The starting design is an 87-residue helical minibinder that sits against strands and loops of an NlpC/P60 family protein from Lactobacillus.

Target sequence: MSRLFKFTLATTIAVTGVVVSNSLKPVKAKAAGVIAKVNYVPGYGIAVWNNINGGHTTGQYLPHGSRWVVVKTSYDKQGRLWYDLGHNHWVLASYTVSDSTPVSQSASANTSVKASAQAIINFALKQQGKPYVYGAAGPSAFDCSGLTSYVYKQVTGRYIGRTTYNQLNAGTRVSVSQLQPGDLVFWGNYHVGIYIGNGQYIHSPQPGQSVTVANISSYYYPSYGVRVL

Starting design: MNKKEEAIKTIEELKKKFPELADDFQMIIGFAKEVETLEDLEEFMVPYEASYNKVKSGEFKVDEEEKTIAYELYKALKAWEKELKSQ

This is the structural model for those sequences.
Amino acid sequence: MSRLFKFTLATTIAVTGVVVSNSLKPVKAKAAGVIAKVNYVPGYGIAVWNNINGGHTTGQYLPHGSRWVVVKTSYDKQGRLWYDLGHNHWVLASYTVSDSTPVSQSASANTSVKASAQAIINFALKQQGKPYVYGAAGPSAFDCSGLTSYVYKQVTGRYIGRTTYNQLNAGTRVSVSQLQPGDLVFWGNYHVGIYIGNGQYIHSPQPGQSVTVANISSYYYPSYGVRVL
Amino acid sequence: MNKKEEAIKTIEELKKKFPELADDFQMIIGFAKEVETLEDLEEFMVPYEASYNKVKSGEFKVDEEEKTIAYELYKALKAWEKELKSQ
């Protein structure tokens, strides 16, 4: 997790003095207004965005199962519904359910993610903390394309290619705006990860680092994706 | 100091200035060190050029820190590219 996760739910309301109803605050009890309950992957959170069209994450992640007051709604250029949780803290509505709806007990029960994509994501997340080693393809260490190859082979039985270059041909090319959970995501033809939804991906980055979740950023924006599933 | 070394130094300075993004900059430094040819550099630059253009056009709504990062990364890489093209 990046150091941007240091803000807790309790600290996300650090606005001075009296702040009108747009403060970011978890809801403990019945609230006056629409409640969005995060429904993503158990044990993980969804990114909060500063803008619904071409923005970046705020560095905050809202835990699966957490509840938030919706202040505003808006549609992005792709027609996706977003909720402002206060002070331009936007989340995709598709990663939420109504307050009365139970959240997913596993990745496979998440209605916003296909069952096969949920299996890919769940297995990829179990690889976190394993070291980057050039030429490695698991089970104990990975380079970037070694991780993606291992995950897809283990979950689906499908061999998507060993190198980043080979994996460009593993499926259908998609734009960054069309990324769906489970898609491969590429930077040029030299780096690859697995898109896990909501502007996040998992990858094995470089020597001295380990498999980790990272945010799509405004200064290191992906080139395209490849849809295998 | 050649432009490759200047670019890596710029990224090291960004890493120090923005410690919450240190993992990103550490990764970028690792990639930059592997660049040897103009073809390598032009491939490496693709995501930074895309980011710079989206920030410059206003498609990405970024704060001053993020704008600084996108501009400094791209500018350093362009200076390096110019050096390699002149060889």

The binder's second helix lays Met27 and Phe31 around target His191, His203 and Gln206. Its third helix covers target Trp187, Tyr190 and Tyr220, and its fourth helps surround target Tyr219. All substitutions are in the binder, and residues numbered above 87 always belong to the target. The structures and binding effects described here, however plausible, are computed rather than measured.

Problem: Binder Leu21 rests on target Tyr219, and binder Tyr48 on Tyr220. If Leu21→His/Tyr48→Asp is introduced, what happens to binding?

Solution: Predicted binding increases, and this becomes the running best. His21, in a loop, adds a hydrogen bond to Tyr219, while Asp48 has no lasting partner. The binder shifts, bringing Ile28 and Val46 onto Tyr220 and lifting Pro47 away. The new bond may help, but this trial cannot separate the substitutions.

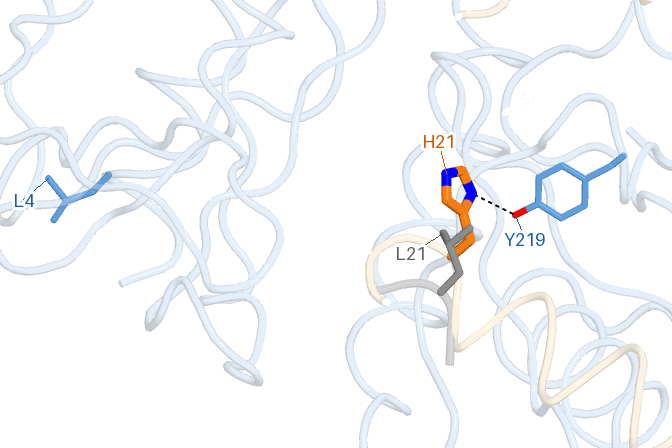
Leu21→His beside target Leu4 and Tyr219, with the old side chain gray, the new one orange and target residues blue. These views use one predicted model apiece and draw its polar contacts as dashes; the discussion ignores those that don't recur across predictions.

Problem: Phe60, in a binder loop, lies against target Ser218 and Tyr221. What is the expected effect of Phe60→Val?

Solution: It is expected to diminish binding greatly, and the binder can no longer be placed reliably. Valine is probably too short to reach this target loop.

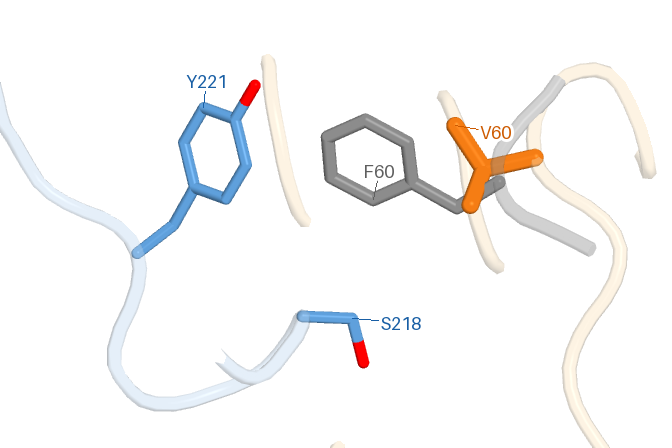
Phe60→Val overlaid on the earlier pose, with target Ser218 and Tyr221.

Problem: Asp24, on the second helix, hydrogen-bonds to target Ser217 and Tyr219 and touches Tyr220. Would Asp24→Gly mature affinity?

Solution: No, predicted affinity erodes sharply, and no convincing complex forms. Glycine has no side chain to accept bonds from the target's hydroxyls and tends to loosen helices, so either effect could be responsible.

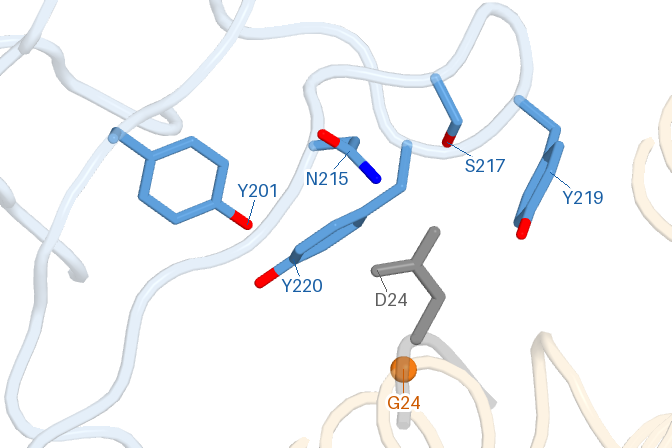
Asp24→Gly overlaid on the earlier pose, near target Ser217, Tyr219 and Tyr220.

Problem: Gly30, on the same helix, only grazes target Gln206. What happens to binding with Gly30→Ser?

Solution: Predicted binding falls steeply, leaving the binder's placement uncertain. So faint a contact explains little, though there may be no room for a side chain where the helix passes Gln206.

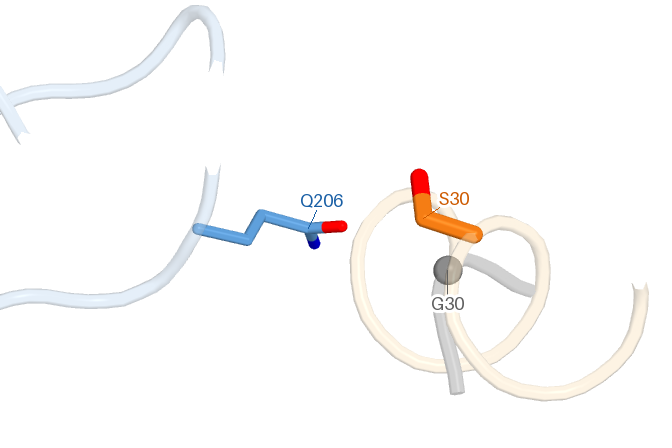
Gly30→Ser overlaid on the earlier pose, beside target Gln206.

Problem: Binder Glu20 brushes target Gln78, while Phe44 leans on Tyr190 and bonds to it through the binder's backbone. What effect is expected from Glu20→Gln/Phe44→Tyr?

Solution: Binding is expected to be much weaker, with no dependable arrangement of the complex. Position 44 is the more closely engaged, so its added hydroxyl is a suspect, but neither substitution is tested alone.

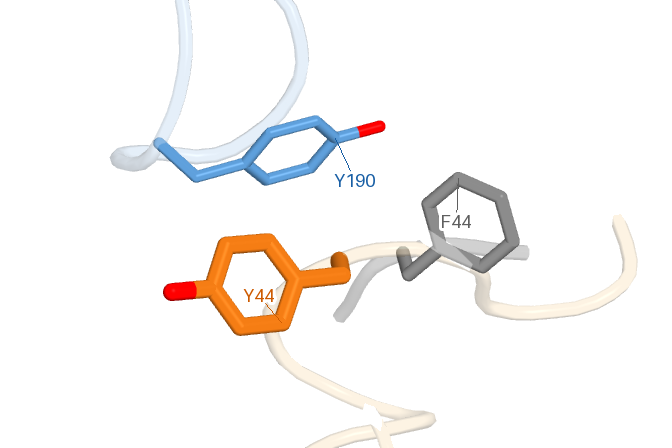
Phe44→Tyr overlaid on the earlier pose, beside target Tyr190.

Problem: Ala70, on the fourth helix, makes only glancing contact with target Tyr219. Would Ala70→Ser count as affinity-maturing?

Solution: No, predicted affinity stays about flat, and alanine is retained. Ser70 hydrogen-bonds to Ser218, and binder Glu43 gains a bond to Asn189. Such bonds may only repay the cost of taking polar groups out of water.

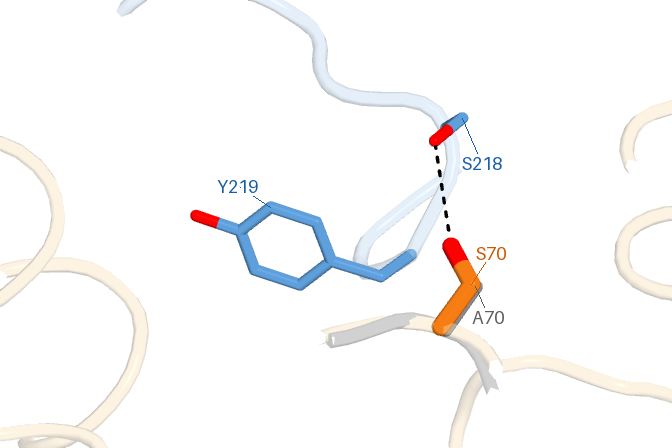
Ala70→Ser with target Ser218 and Tyr219.

Problem: Val46, on the third helix, presses against target Tyr220. If Val46→Ala is introduced, what happens to binding?

Solution: Predicted binding increases greatly, and Ala46 joins the running best. Alanine itself makes no persistent contact, but the binder resettles. Phe44 meets Tyr220 and forms a backbone hydrogen bond to it, and Pro47 returns to Trp187, while Met27 leaves Tyr220 and Ile28 leaves Tyr219. The branched valine may have been propping the helix away from a better fit.

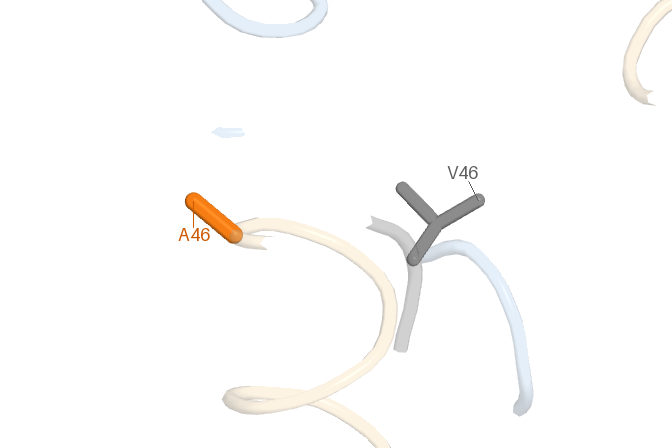
Val46→Ala, with the old binder overlaid on the new pose.

Problem: Binder Pro47 now nestles against target Trp187 and Tyr220. What is the expected effect of Pro47→Ile?

Solution: It is expected to diminish binding greatly. Isoleucine keeps these neighbours and adds Tyr190, but the backbone of Phe44 loses its hydrogen bond to Tyr190. Proline's compact ring may set a local shape that matters more than added contact.

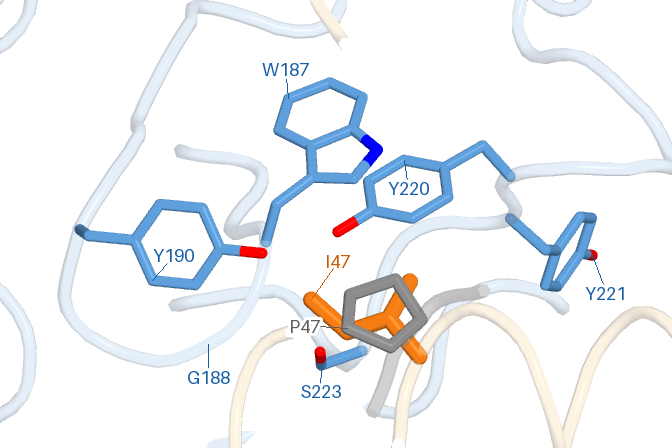
Pro47→Ile among target Trp187, Tyr190, Tyr220 and Tyr221.

Problem: Binder Met27 lies across target His191, His203, Pro205 and Gln206, and Ile69 touches Tyr219. Would Met27→Leu/Ile69→Val mature affinity?

Solution: No, modelled affinity drops a long way. Val69 still reaches Tyr219, but Leu27 gives up His191 and Gln206, and in the shifted complex Phe31 also leaves Gln206. Branched leucine may follow this surface less well than flexible methionine, although the valine could share the blame.

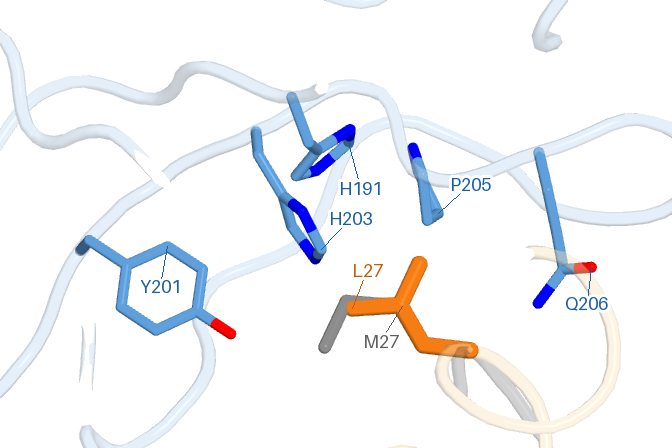
Met27→Leu near target His191, His203, Pro205 and Gln206, with the old binder overlaid on the new pose.

Problem: In the running best, Asp48 has come to rest on target Tyr220. What happens to binding with Asp48→Trp?

Solution: Predicted binding decreases sharply. Tryptophan spans Tyr219 and Tyr220, and Met27 regains Tyr220 while Phe31 and Phe44 lose it. The large indole may crowd this part of the interface.

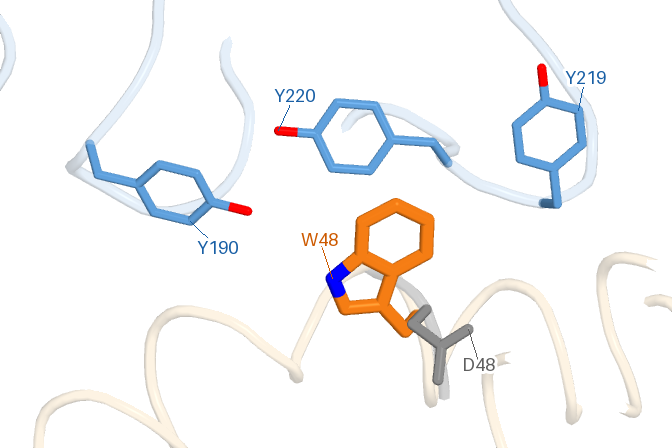
Asp48→Trp with target Tyr190, Tyr219 and Tyr220.

Problem: Val62, in a binder loop, just skims target Ser218. What effect is expected from Val62→Gly?

Solution: Binding is expected to weaken. Glycine still skims Ser218, and binder Glu66 and Ala70 gain contact with Tyr219, but Phe60 slips off Tyr221. A more flexible loop plausibly holds Phe60 less firmly in place.

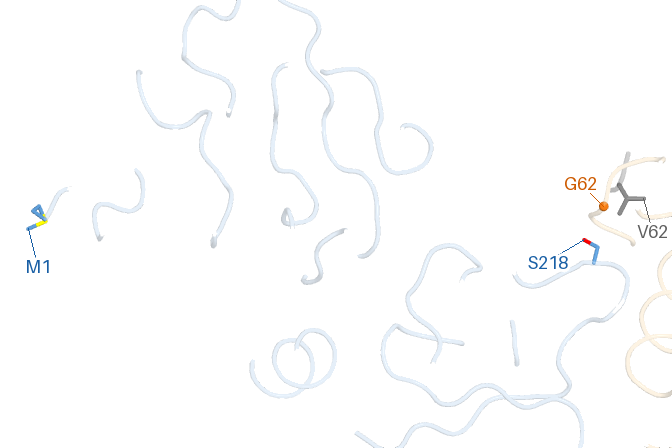
Val62→Gly with target Met1 and Ser218.

Problem: Asp48, on the third helix, still lies against target Tyr220. Would Asp48→Phe be an affinity-maturing change?

Solution: Yes, predicted affinity rises, and Phe48 enters the running best. Its ring sits on Tyr220, while Met27 gains Tyr220, Phe44 settles on Tyr190 and Glu34 hydrogen-bonds to Gln206. Phe31 and Phe44 leave Tyr220 just as they do with tryptophan, so those losses cannot explain the difference. A phenyl ring probably suits this aromatic patch better than a charge or a bulkier indole.

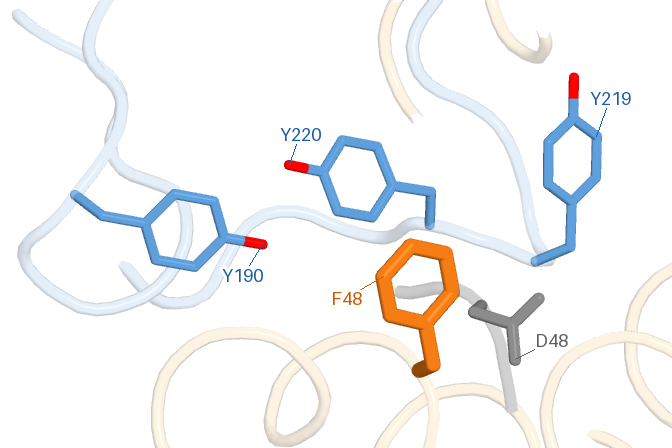
Asp48→Phe with target Tyr190, Tyr219 and Tyr220.

Problem: Binder Met27 now touches target His191, His203, Pro205, Gln206 and Tyr220. If Met27→Tyr is introduced, what happens to binding?

Solution: Predicted binding decreases. Tyrosine gains a hydrogen bond to Tyr201 and keeps most of methionine's neighbours but, like leucine, loses His191. This again suggests that a pliable chain fits best here, even when the alternative offers a new bond.

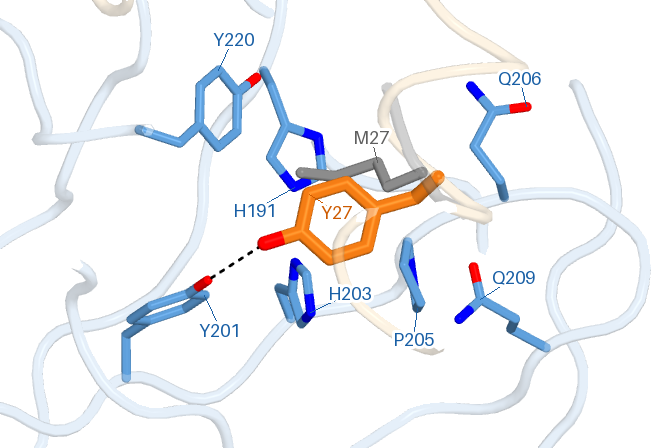
Met27→Tyr among target His191, Tyr201, His203, Pro205 and Gln206.

Problem: Binder Phe60 remains against target Ser218 and Tyr221. What is the expected effect of Phe60→Met?

Solution: Essentially none is expected, and phenylalanine stays. Methionine holds the same partners, although binder Glu66 loses its bond to Ser218. Set beside the valine result, this suggests that the position needs hydrophobic reach more than an aromatic ring.

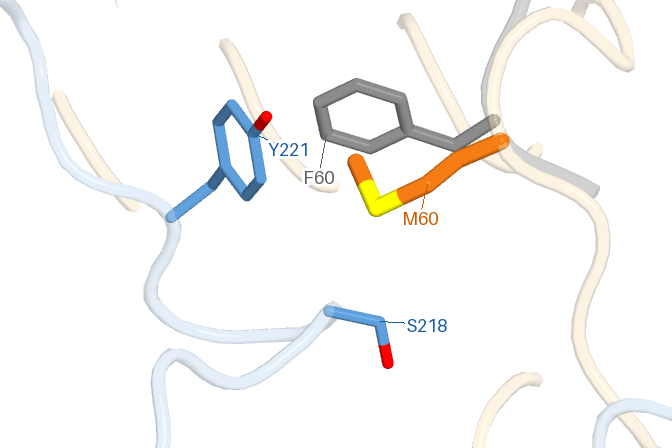
Phe60→Met with target Ser218 and Tyr221.

Problem: Binder Phe25 scarcely meets target Tyr219, while Phe44 rests on Tyr190 and makes a backbone bond to it. Would Phe25→Tyr/Phe44→Arg mature affinity?

Solution: No, computed affinity erodes. Tyr25 has no stable target contact, and Arg44 engages Tyr190 as phenylalanine does. At Tyr220, binder Phe31 arrives and Ile28 departs. These contacts neither explain the decline nor single out a substitution.

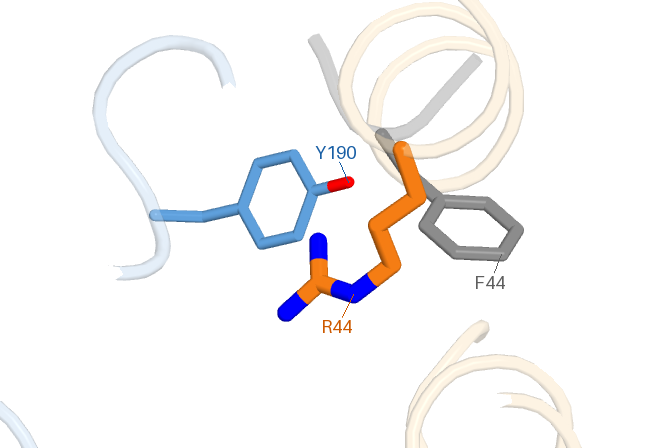
Phe44→Arg beside target Tyr190.

Problem: Binder Phe31 covers target Tyr190, His191 and Gln206, and Pro47 sits among Trp187, Tyr190 and Tyr220. What happens to binding with Phe31→Lys/Pro47→Gly?

Solution: Predicted binding decreases. Lys31 hydrogen-bonds to His191 and the backbone of Pro205, while Gly47 only brushes Tyr219, Tyr220 and Tyr221. The new polar bonds apparently fail to replace the packing against Trp187 and Tyr190, though each substitution's share is unknown.

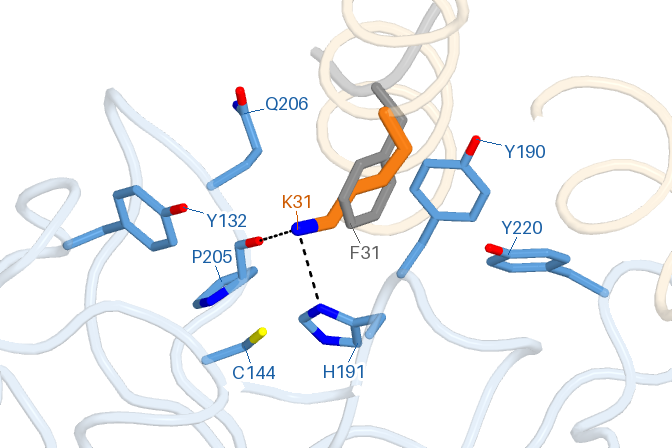
Phe31→Lys among target Tyr190, His191, Pro205 and Gln206.

Problem: Binder His21 touches and hydrogen-bonds to target Tyr219, and Met27 lies in the patch around His191 and His203. What effect is expected from His21→Phe/Met27→Tyr?

Solution: Binding is expected to diminish greatly. Phe21 still touches Tyr219 but cannot make the hydrogen bond, and Tyr27 again trades His191 for Tyr201. Because Met27→Tyr alone costs less, the further drop suggests that histidine's bond is valuable.

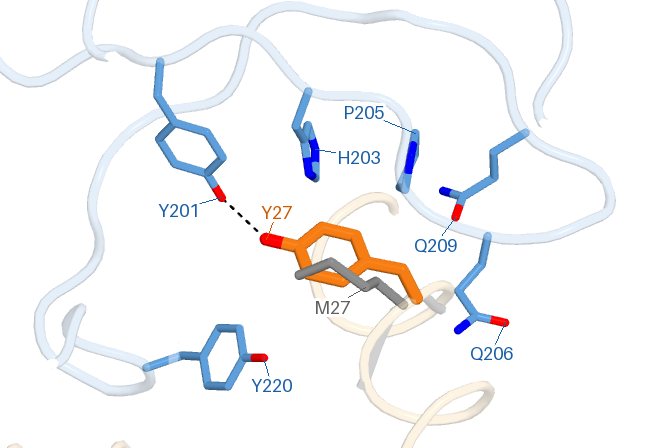
Met27→Tyr near target Tyr201, His203, Pro205 and Gln206, with the old binder overlaid on the new pose.

Problem: Ile69, on the fourth helix, leans against target Tyr219. Would Ile69→Ala count as affinity-maturing?

Solution: No, predicted affinity erodes severely. Alanine hardly reaches Tyr219, and the bonds from Glu34 to Gln206 and from Glu66 to Ser218 disappear, although Glu43 and Ser51 gain bonds to the target's backbone. The smaller side chain probably leaves a gap in the hydrophobic wall around Tyr219.

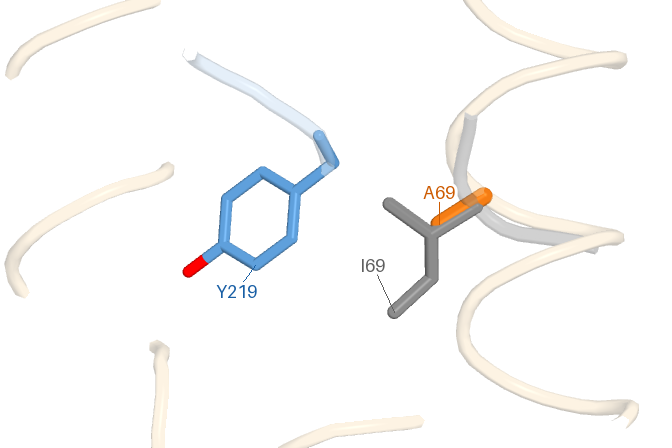
Ile69→Ala beside target Tyr219, with the old binder overlaid on the new pose.

The best design overall carries Leu21→His/Val46→Ala/Tyr48→Phe, with position 48 reached by way of aspartate. It is predicted to bind far better than the starting design, and its interface is modelled with confidence.

Final design: MNKKEEAIKTIEELKKKFPEHADDFQMIIGFAKEVETLEDLEEFMAPFEASYNKVKSGEFKVDEEEKTIAYELYKALKAWEKELKSQ

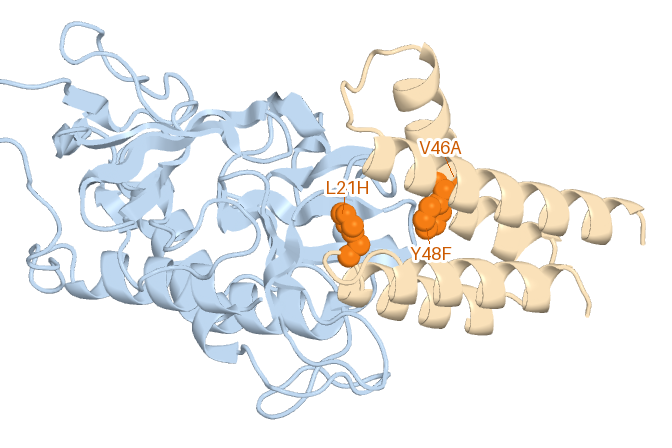
The whole final complex, with the target pale blue, the binder pale orange and the side chains that differ from the start as orange spheres.

Against this target, the predictions favor enclosing Tyr219 with both polar and hydrophobic partners. Binder His21 and Asp24 supply hydrogen bonds, while Ile69, alongside Ala70 and Leu73, supplies the nonpolar surface. They favor flexible methionine at 27 across target His191, His203 and Pro205, proline at 47 against Trp187, phenylalanine at 48 on Tyr220, and a long hydrophobic side chain at 60, either phenylalanine or methionine, for Ser218 and Tyr221. Phe31 and Phe44 also seem worth keeping on Tyr190, though they are varied only in pairs. Small residues are preferred at 30 and 46, glycine and alanine respectively.

The predictions disfavor cutting back the side chains at 24, 60, 62 and 69 to much smaller ones, and placing tyrosine at 27, isoleucine at 47 or tryptophan at 48. On this aromatic surface, they reward side chains of fitting size and shape more consistently than extra contacts or hydrogen bonds.